Substitutions in a minibinder against a lipocalin-like protein

The target is a lipocalin-like domain-containing protein from Flavobacteriaceae.

Target sequence: MKKSILLMKSLMVFSLLFVSCNDDDSDGVTCTDSLTGELTDVEMNFSGTWVLTAVVAEDEIDLTDDGEDNASTDLFVQYDDCEKDIVYGFEDDRAYSFVAGGTSDCDNEQTTIGTWKLNETYGLTVVSSCFSQTSQLEVNDDFTEFTSEGNINYIDVNGETITSKTTFTYTKTAM

Starting binder sequence: QGKRYQVPLPFILARFRDNKKIMKLLRENDLILTPEQFDEFMELLRKDPRYKPPRGPPYYQEIEEQ

Backbone model:
């Protein structure tokens, strides 16, 4: 009787380590395939690590609750270190990474991984967790900065919603 | 009306990938939401204790209709 109980406990621990259940209960859901193939010349120039270094809105916005009327188009300085700690990685094997809060002393590092490609007009495609998304980038001639734009909704210090076209600038790092 | 909302993939996955209701809504709509779907998305976000106001990483942006 004692041997049977010990066997069952050991089996439960080991089965947790080795089971990848590929059961069929996800019917009707298909996963987008990872991106593959050799990098193009543009993709080789783009590969590397990129850090968020600027956030500029078209409108002046005050996001800081410091009792001053500090509305500015420069939003980067208004974010705290953990809010703006954004790092993208684009590797030679098409591995993609997004890391938020990983270089600052933040409570929760957040990571997304996947695969990437970049076309000749700087359309960036990422495949991650069965999603695919393409975003239009602008990349400078020496591949040291890229930008993206979006119409972002802000809630200012007065609780009012402001929608402003915002440019995010990423700078290539040696790391 | 023509207004749509795009959900940037890296930000939403980094925090909410294990929220099955959010992921289902986004997958069914290919990350682009109508105003009605956006209201549902915001309701689901606000229920998640990890949601922070728009000061943090952008979870959506408005896009113009073509």
């Amino acid at each position: 009787m004692k041997k049977s109980i010990l066997l069952m406990k050991s089996l439960m621990v080991f089965s947790l380590l080795f089971v990848s259940c590929n059961d069929d209960d996800s019917d009707g859901v298909t996963c987008t395939d990872s991106l593959t193939g050799e990098l193009t010349d543009v993709e080789m120039n783009f590969s590397g690590t990129w850090v968020l270094t600027a956030v500029v809105a078209e409108d002046e916005i005050d996001l800081t609750d410091d009792g001053e009327d500090n509305a500015s188009t420069d939003l980067f300085v208004q974010y705290d270190d953990c809010e703006k700690d954004i790092v993208y990685g684009f590797e030679d094997d098409r591995a993609y990474s997004f890391v938020a809060g990983g270089t600052s002393d933040c409570d929760n590092e957040q990571t997304t991984i996947g695969t990437w490609k970049l076309n000749e007009t700087y359309g960036l495609t990422v495949v991650s967790s069965c999603f695919s998304q393409t975003s239009q980038l602008e990349v400078n001639d020496d591949f040291t900065e890229f930008t993206s734009e979006g119409n972002i909704n802000y809630i200012d210090v007065n609780g009012e919603t402001i929608t402003s076209k915002t440019t995010f600038t990423y700078t290539k790092t040696a790391m | 009306q023509g207004k749509r909302y795009q959900v940037p993939l890296p930000f939403i996955l980094a925090r909410f990938r294990d929220n099955k209701k959010i992921m289902k809504l986004l997958r069914e709509n290919d990350l682009i939401l109508t105003p009605e779907q956006f209201d549902e998305f915001m309701e689901l976000l606000r229920k998640d204790p990890r949601y922070k106001p728009p000061r943090g990483p952008p979870y959506y942006q408005e896009i113009e209709e073509q």

All structures and binding effects described here come from computation, not from measurement.

The first mutant is V7H+R55M. Val7, in the binder's first strand, makes a backbone hydrogen bond to target Gln133, while loop residue Arg55 bonds to the backbone of target Leu63 and forms a salt bridge with Glu83. The computed result is weaker binding than the starting design. His7 keeps the backbone bond, but Met55 only grazes target Tyr79 and Glu83. Losing a positive charge beside an acidic residue may be the cause.

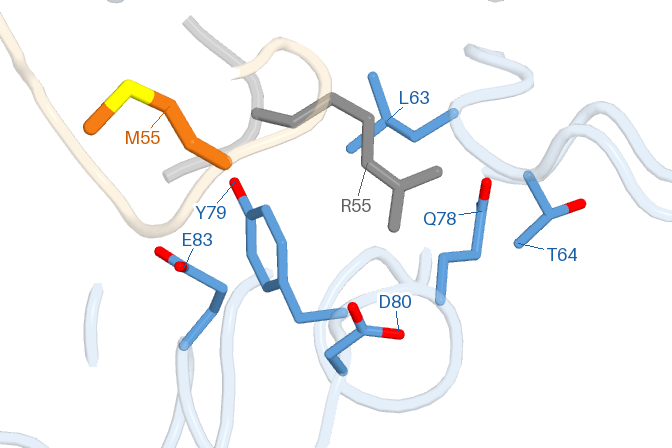
R55M near target Leu63, Tyr79 and Glu83, with the old side chain gray, the new one orange and target residues blue. In every panel, a dashed line is a polar contact in that particular model; the text follows the consensus of the predictions, so the two can differ.

In A14S+E62R, Ala14 of the binder's first helix rests against target Phe98 and Gln110, and Glu62 of its second strand bonds to target Asn151 and Asn153. Predicted binding is about level with the starting design, which is retained. Ser14 adds contact with target Thr111, while Arg62 trades Asn153 for Thr163 and keeps the backbone pairing with Asn151. Both substitutions may be tolerated, or their effects may cancel.

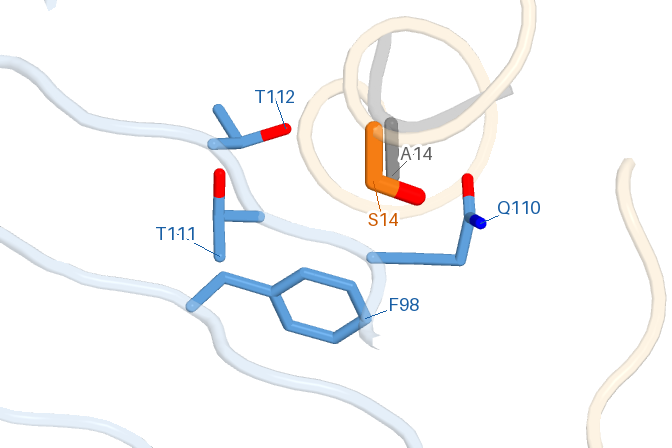
A14S beside target Phe98, Gln110, Thr111 and Thr112.

D30M+Y60N alters binder loop residue Asp30, which skims target Ser132, and second-strand Tyr60, which lies against target Asn153. If the binder acquires this pair, the complex is expected to be less stable. Met30 finds no lasting partner. Asn60 hydrogen-bonds to Asn153, but binder Glu62 loses its hold on that residue. A small amide may be a poor replacement for the ring's broad surface.

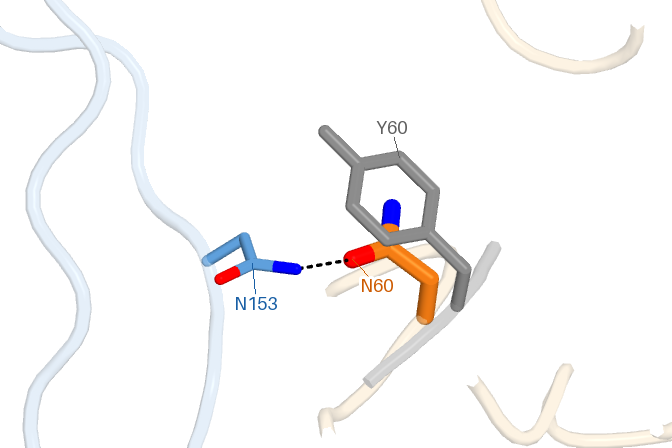
Y60N beside target Asn153.

P10L+Q61D replaces first-helix Pro10, which meets target Tyr88 and Phe98 and bonds through its backbone to Thr112, and second-strand Gln61, which lies loosely along target residues 149 to 152. Introduced into the starting design, the pair produces a predicted loss in binding. Leu10 reaches target Tyr96 but loses the backbone bond. Asp61 engages target Asn151 and Ile152, while binder Glu62 leaves Asn153. The new contacts apparently do not repay those lost.

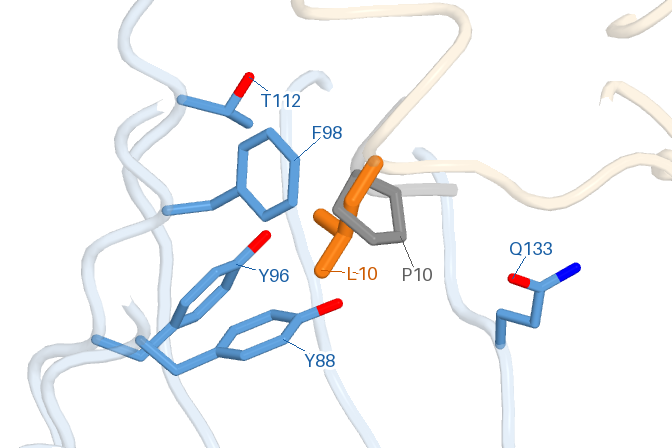
P10L among target Tyr88, Tyr96, Phe98 and Thr112.

P54R+P57F replaces two prolines in a binder loop, neither in steady contact with the target. Tighter binding is computed, and this mutant becomes the best design so far. Arg54 bonds to the backbone of target Leu63 and lies against Ile155, Asp156 and Val157, while Phe57 only brushes Glu83. Binder Arg15 also gains a salt bridge to Glu83. Arginine's reach probably helps, although the two substitutions are not tested separately.

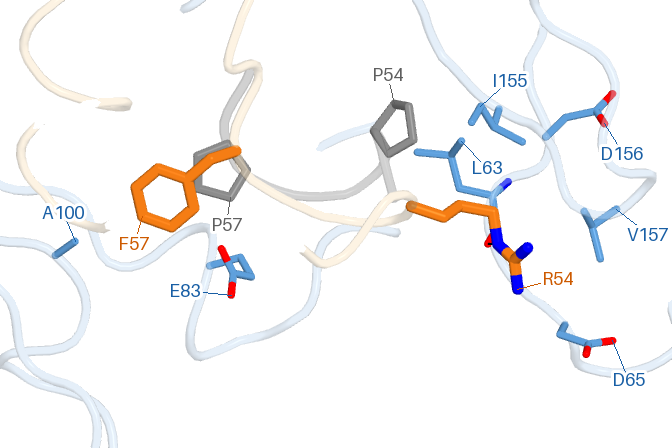
P54R+P57F, with the old binder laid onto the new pose, near target Leu63, Glu83 and Ile155.

V7S+D30V is built on this new design, where binder Val7 bonds through its backbone to target Gln133 and Asp30 skims target Ser132. Predicted binding is far below that of the best design so far. Ser7 keeps the bond and Val30 has no regular target partner, so the contacts do not explain a loss this large.

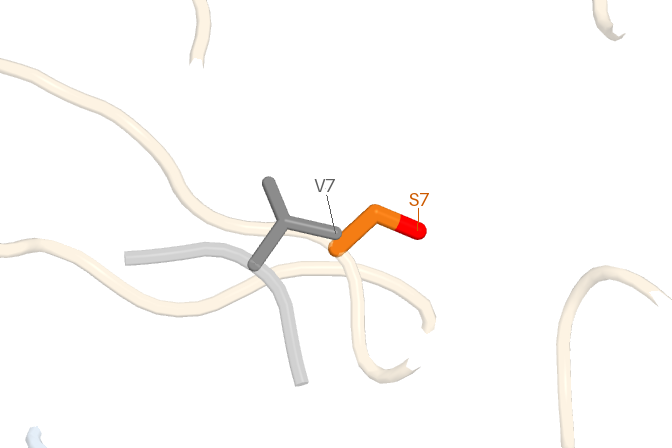
V7S, with no target residue near enough to be drawn.

In A14D+F57R, binder Ala14 starts against target Phe98, and Phe57 in light contact with target Glu83. With these substitutions, the modelled complex is less stable. The binder shifts: Asp14 leaves Phe98 for target Gln110 and Thr111, Arg57 makes only glancing contacts, and binder Arg15 and Arg54 lose their respective bonds to Glu83 and Leu63. A carboxylate may suit the surface of Phe98 less well than small, neutral alanine or serine.

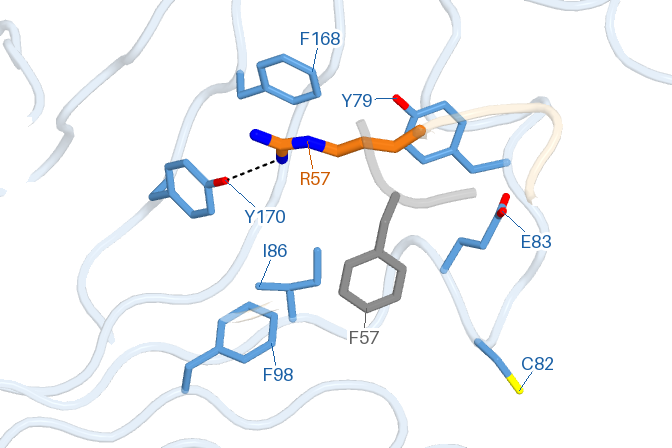
F57R near target Tyr79, Glu83, Ile86 and Phe168.

V7S+R17W changes binder Val7, with its backbone bond to target Gln133, and loop residue Arg17, which bonds to the backbone of target Thr111. Introduced into the best design so far, the pair brings a predicted loss in binding. Ser7 again keeps its bond, but Trp17 makes no lasting contact, and binder Arg54 leaves target Leu63. The lost bonds may matter, as may serine itself, which favors strands less than valine does.

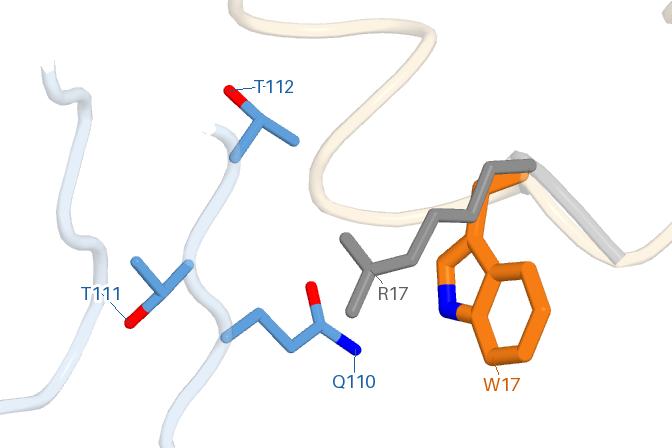
R17W near target Gln110, Thr111 and Thr112.

F11Y+L31I alters first-helix Phe11, which contacts target Ile86 and Phe98, and binder loop residue Leu31, which contacts target Phe131 and Gln133. Computed binding is weaker. Ile31 keeps the same partners, whereas Tyr11 loses Ile86 and binder Arg15 and Arg54 also lose contacts. The added hydroxyl may be unwelcome on this hydrophobic patch.

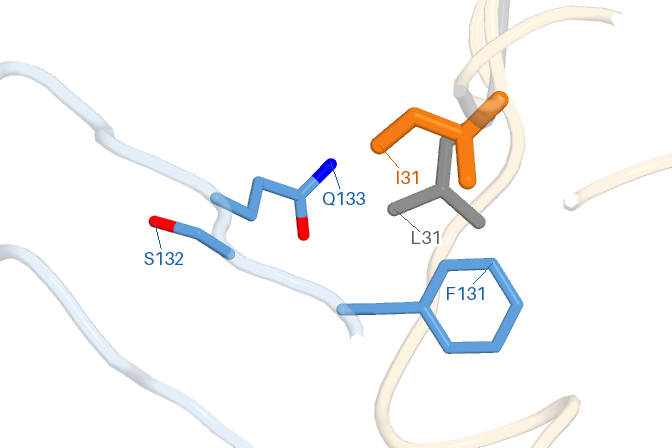
L31I beside target Phe131, Ser132 and Gln133.

Q6E+P8Y changes Gln6 in the binder's first strand and Pro8 in the following loop, both only marginally in contact with target Gln133. Predicted binding is up against the best design so far, and both substitutions are carried forward. Glu6 hydrogen-bonds to Gln133, Tyr8 reaches target Ile152, and binder Gln61 engages target Gly150 and Asn151. Turning marginal contacts into definite ones plausibly explains the gain.

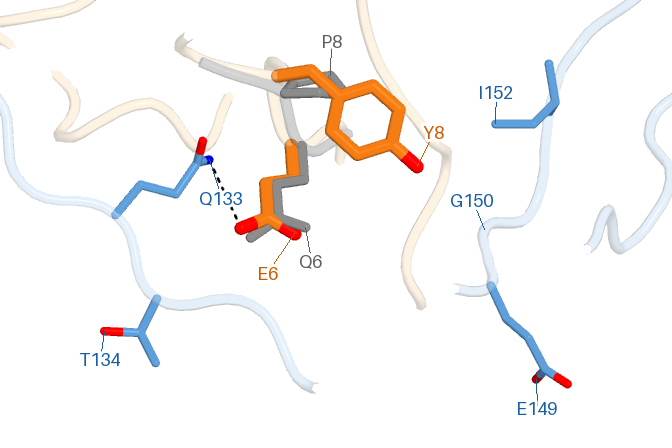
Q6E+P8Y near target Gln133, Thr134 and Ile152.

P10Y+L13T falls in the binder's first helix, where Pro10 meets target Tyr88 and Phe98, and Leu13 sits among target Thr112, Ser128, Ser129 and Phe131. If the binder takes both, the complex is expected to be about as stable as before, and neither is kept. Tyr10 loses Tyr88 but retains Phe98 and the backbone bond to Thr112. Thr13 still touches Ser129 and Phe131, and its hydrogen bond to Thr112 may offset its smaller surface.

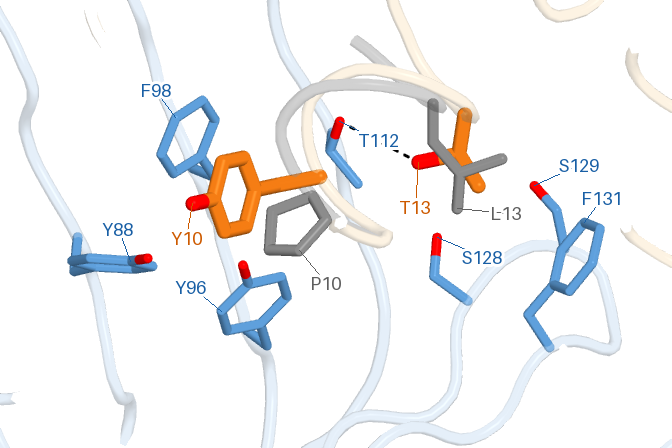
P10Y+L13T among target Tyr88, Phe98, Thr112 and Phe131.

Q61F+E62V lies in the binder's second strand. Gln61 touches target Gly150 and bonds to the Asn151 backbone, while Glu62 bonds to target Asn151, Asn153 and Thr163. The computed result is tighter binding, making this the best design so far. Phe61 rests on target Ile152, Val62 preserves the backbone pairing with Asn151, and binder Tyr8 moves from Ile152 to target Tyr88 and Phe98. Hydrophobic, strand-favoring residues seem to be worth more here than the side-chain hydrogen bonds they replace.

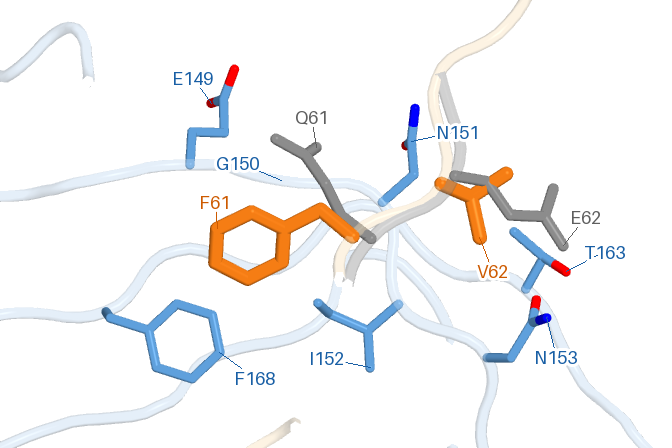
Q61F+E62V along target Gly150, Asn151, Ile152 and Asn153.

In R55Y+Y60N, binder Arg55 begins against target Leu63 and Thr64, bonded to the Gln78 backbone and salt-bridged to Asp80, while Tyr60 lies on and bonds to target Asn153. Predicted binding is down relative to the best design so far. Tyr55 touches target Tyr79, Asp80 and Glu83 without those bonds, and Asn60 scarcely reaches the target. As with Met55, loss of charge is a likely cause, but Y60N may contribute too.

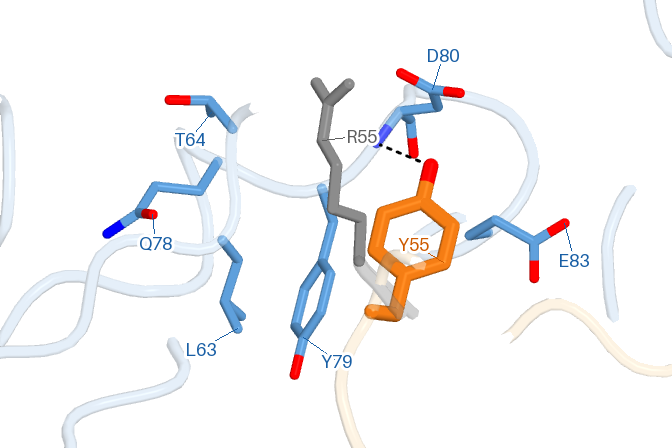
R55Y near target Gln78, Tyr79, Asp80 and Glu83.

R27Y+G56L changes second-helix Arg27, which touches target Phe131 and bonds to the Ser129 backbone, and binder loop residue Gly56, which grazes target Tyr79 and Glu83. With this pair, the complex is predicted to be less stable. Tyr27 keeps both interactions and adds target Val29, and Leu56 meets target Leu63, Leu75 and Tyr79. However, binder Arg15 and Lys52 lose target Glu83, and Tyr8 loses Phe98, suggesting that the added bulk disturbs contacts elsewhere.

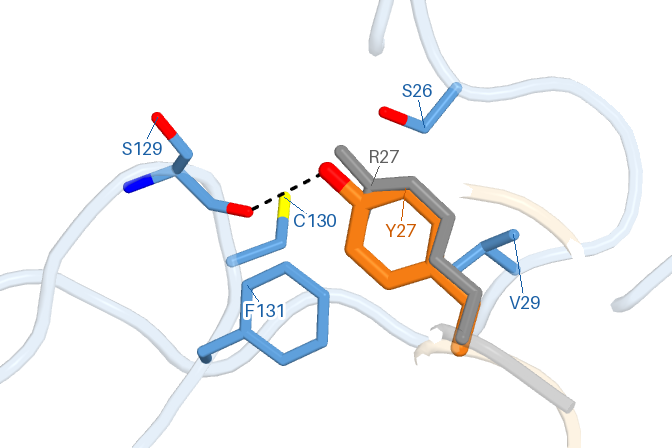
R27Y near target Val29, Ser129 and Phe131.

E6L+L13D replaces binder Glu6, hydrogen-bonded to target Gln133, and Leu13, seated among target Thr112, Ser128, Ser129 and Phe131. Introduced into the best design so far, the pair produces a large predicted loss in binding. Leu6 cannot keep the bond. Asp13 bonds to the threonine and serines but leaves Phe131, and binder Pro10 and Ala14 lose their backbone bonds to Thr112. Since neutral Thr13 appears tolerated, burying a charge is probably more costly than polarity alone.

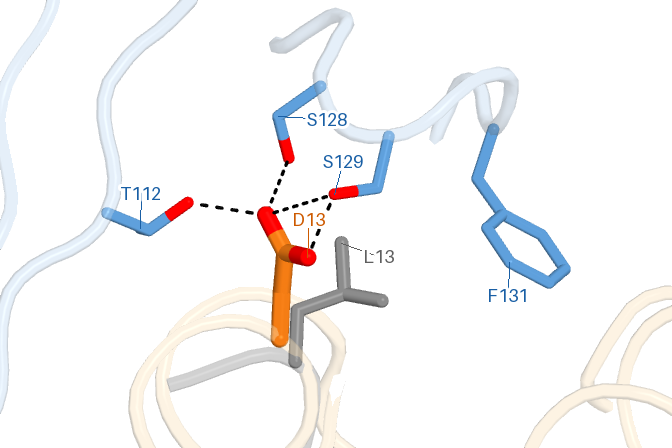
L13D among target Thr112, Ser128, Ser129 and Phe131.

R54P+F61Q restores two starting residues, removing binder Arg54, which bonds to the backbones of target Leu63 and Ile155, and Phe61, which covers target Ile152. Computed binding is far weaker. Pro54 has no stable contact, Gln61 returns to target Gly150 and Asn151, and binder Tyr8 loses target Tyr88 and Phe98. Because Phe57 and Val62 remain, the result suggests that Arg54, Phe61 or both matter greatly.

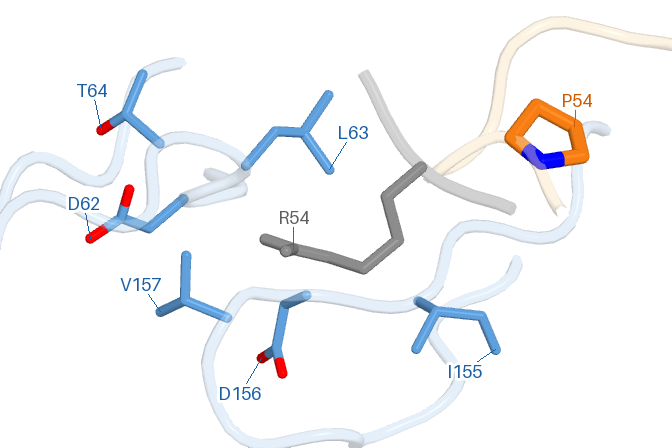
R54P near target Leu63, Ile155, Asp156 and Val157.

The best design overall carries Q6E+P8Y+P54R+P57F+Q61F+E62V. It is predicted to bind far better than the starting design, and its interface is modelled with confidence.

Final binder sequence: QGKRYEVYLPFILARFRDNKKIMKLLRENDLILTPEQFDEFMELLRKDPRYKPRRGFPYYFVIEEQ

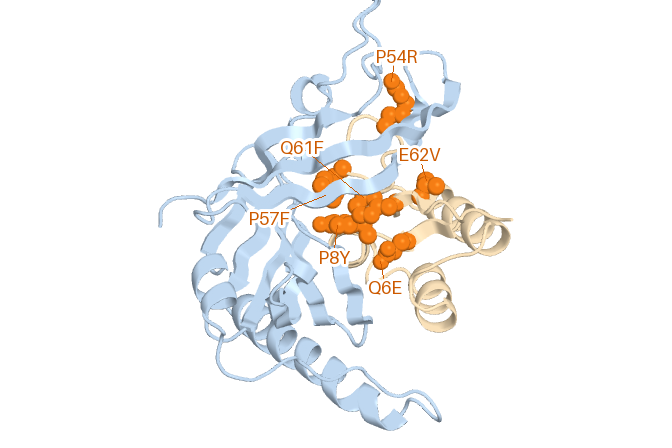
The final complex, with the target pale blue, the binder pale orange and side chains that differ from the start as orange spheres.

The predictions favor a binder that covers the target's aromatic residues: Tyr8, Pro10, Phe11 and a small, neutral residue at 14 around target Phe98, and leucines 9, 13, 26 and 31 against target Phe131. Polar contacts border these patches, with binder Glu6 bonding to target Gln133, Arg15 to Glu83 and Arg17 to Thr111.

In the loop before the binder's second strand, they favor long, positive side chains: Arg54 reaching the backbones of target Leu63 and Ile155, and Arg55 pairing with target Asp80. Binder Phe57 ends up against target Leu52, Ile86 and Phe168. The strand itself does best with aromatic residues at 60 and 61, against target Asn153 and Ile152, and with Val62 keeping the backbone pairing to Asn151.

The predictions disfavor mutants with aspartate at binder position 13 or 14, serine at 7, tyrosine at 11, asparagine at 60, or arginine removed from 17, 54 or 55, and they do not reward the extra contacts of Tyr27 with Leu56. Since every mutant changes two residues, each single-position preference remains an inference.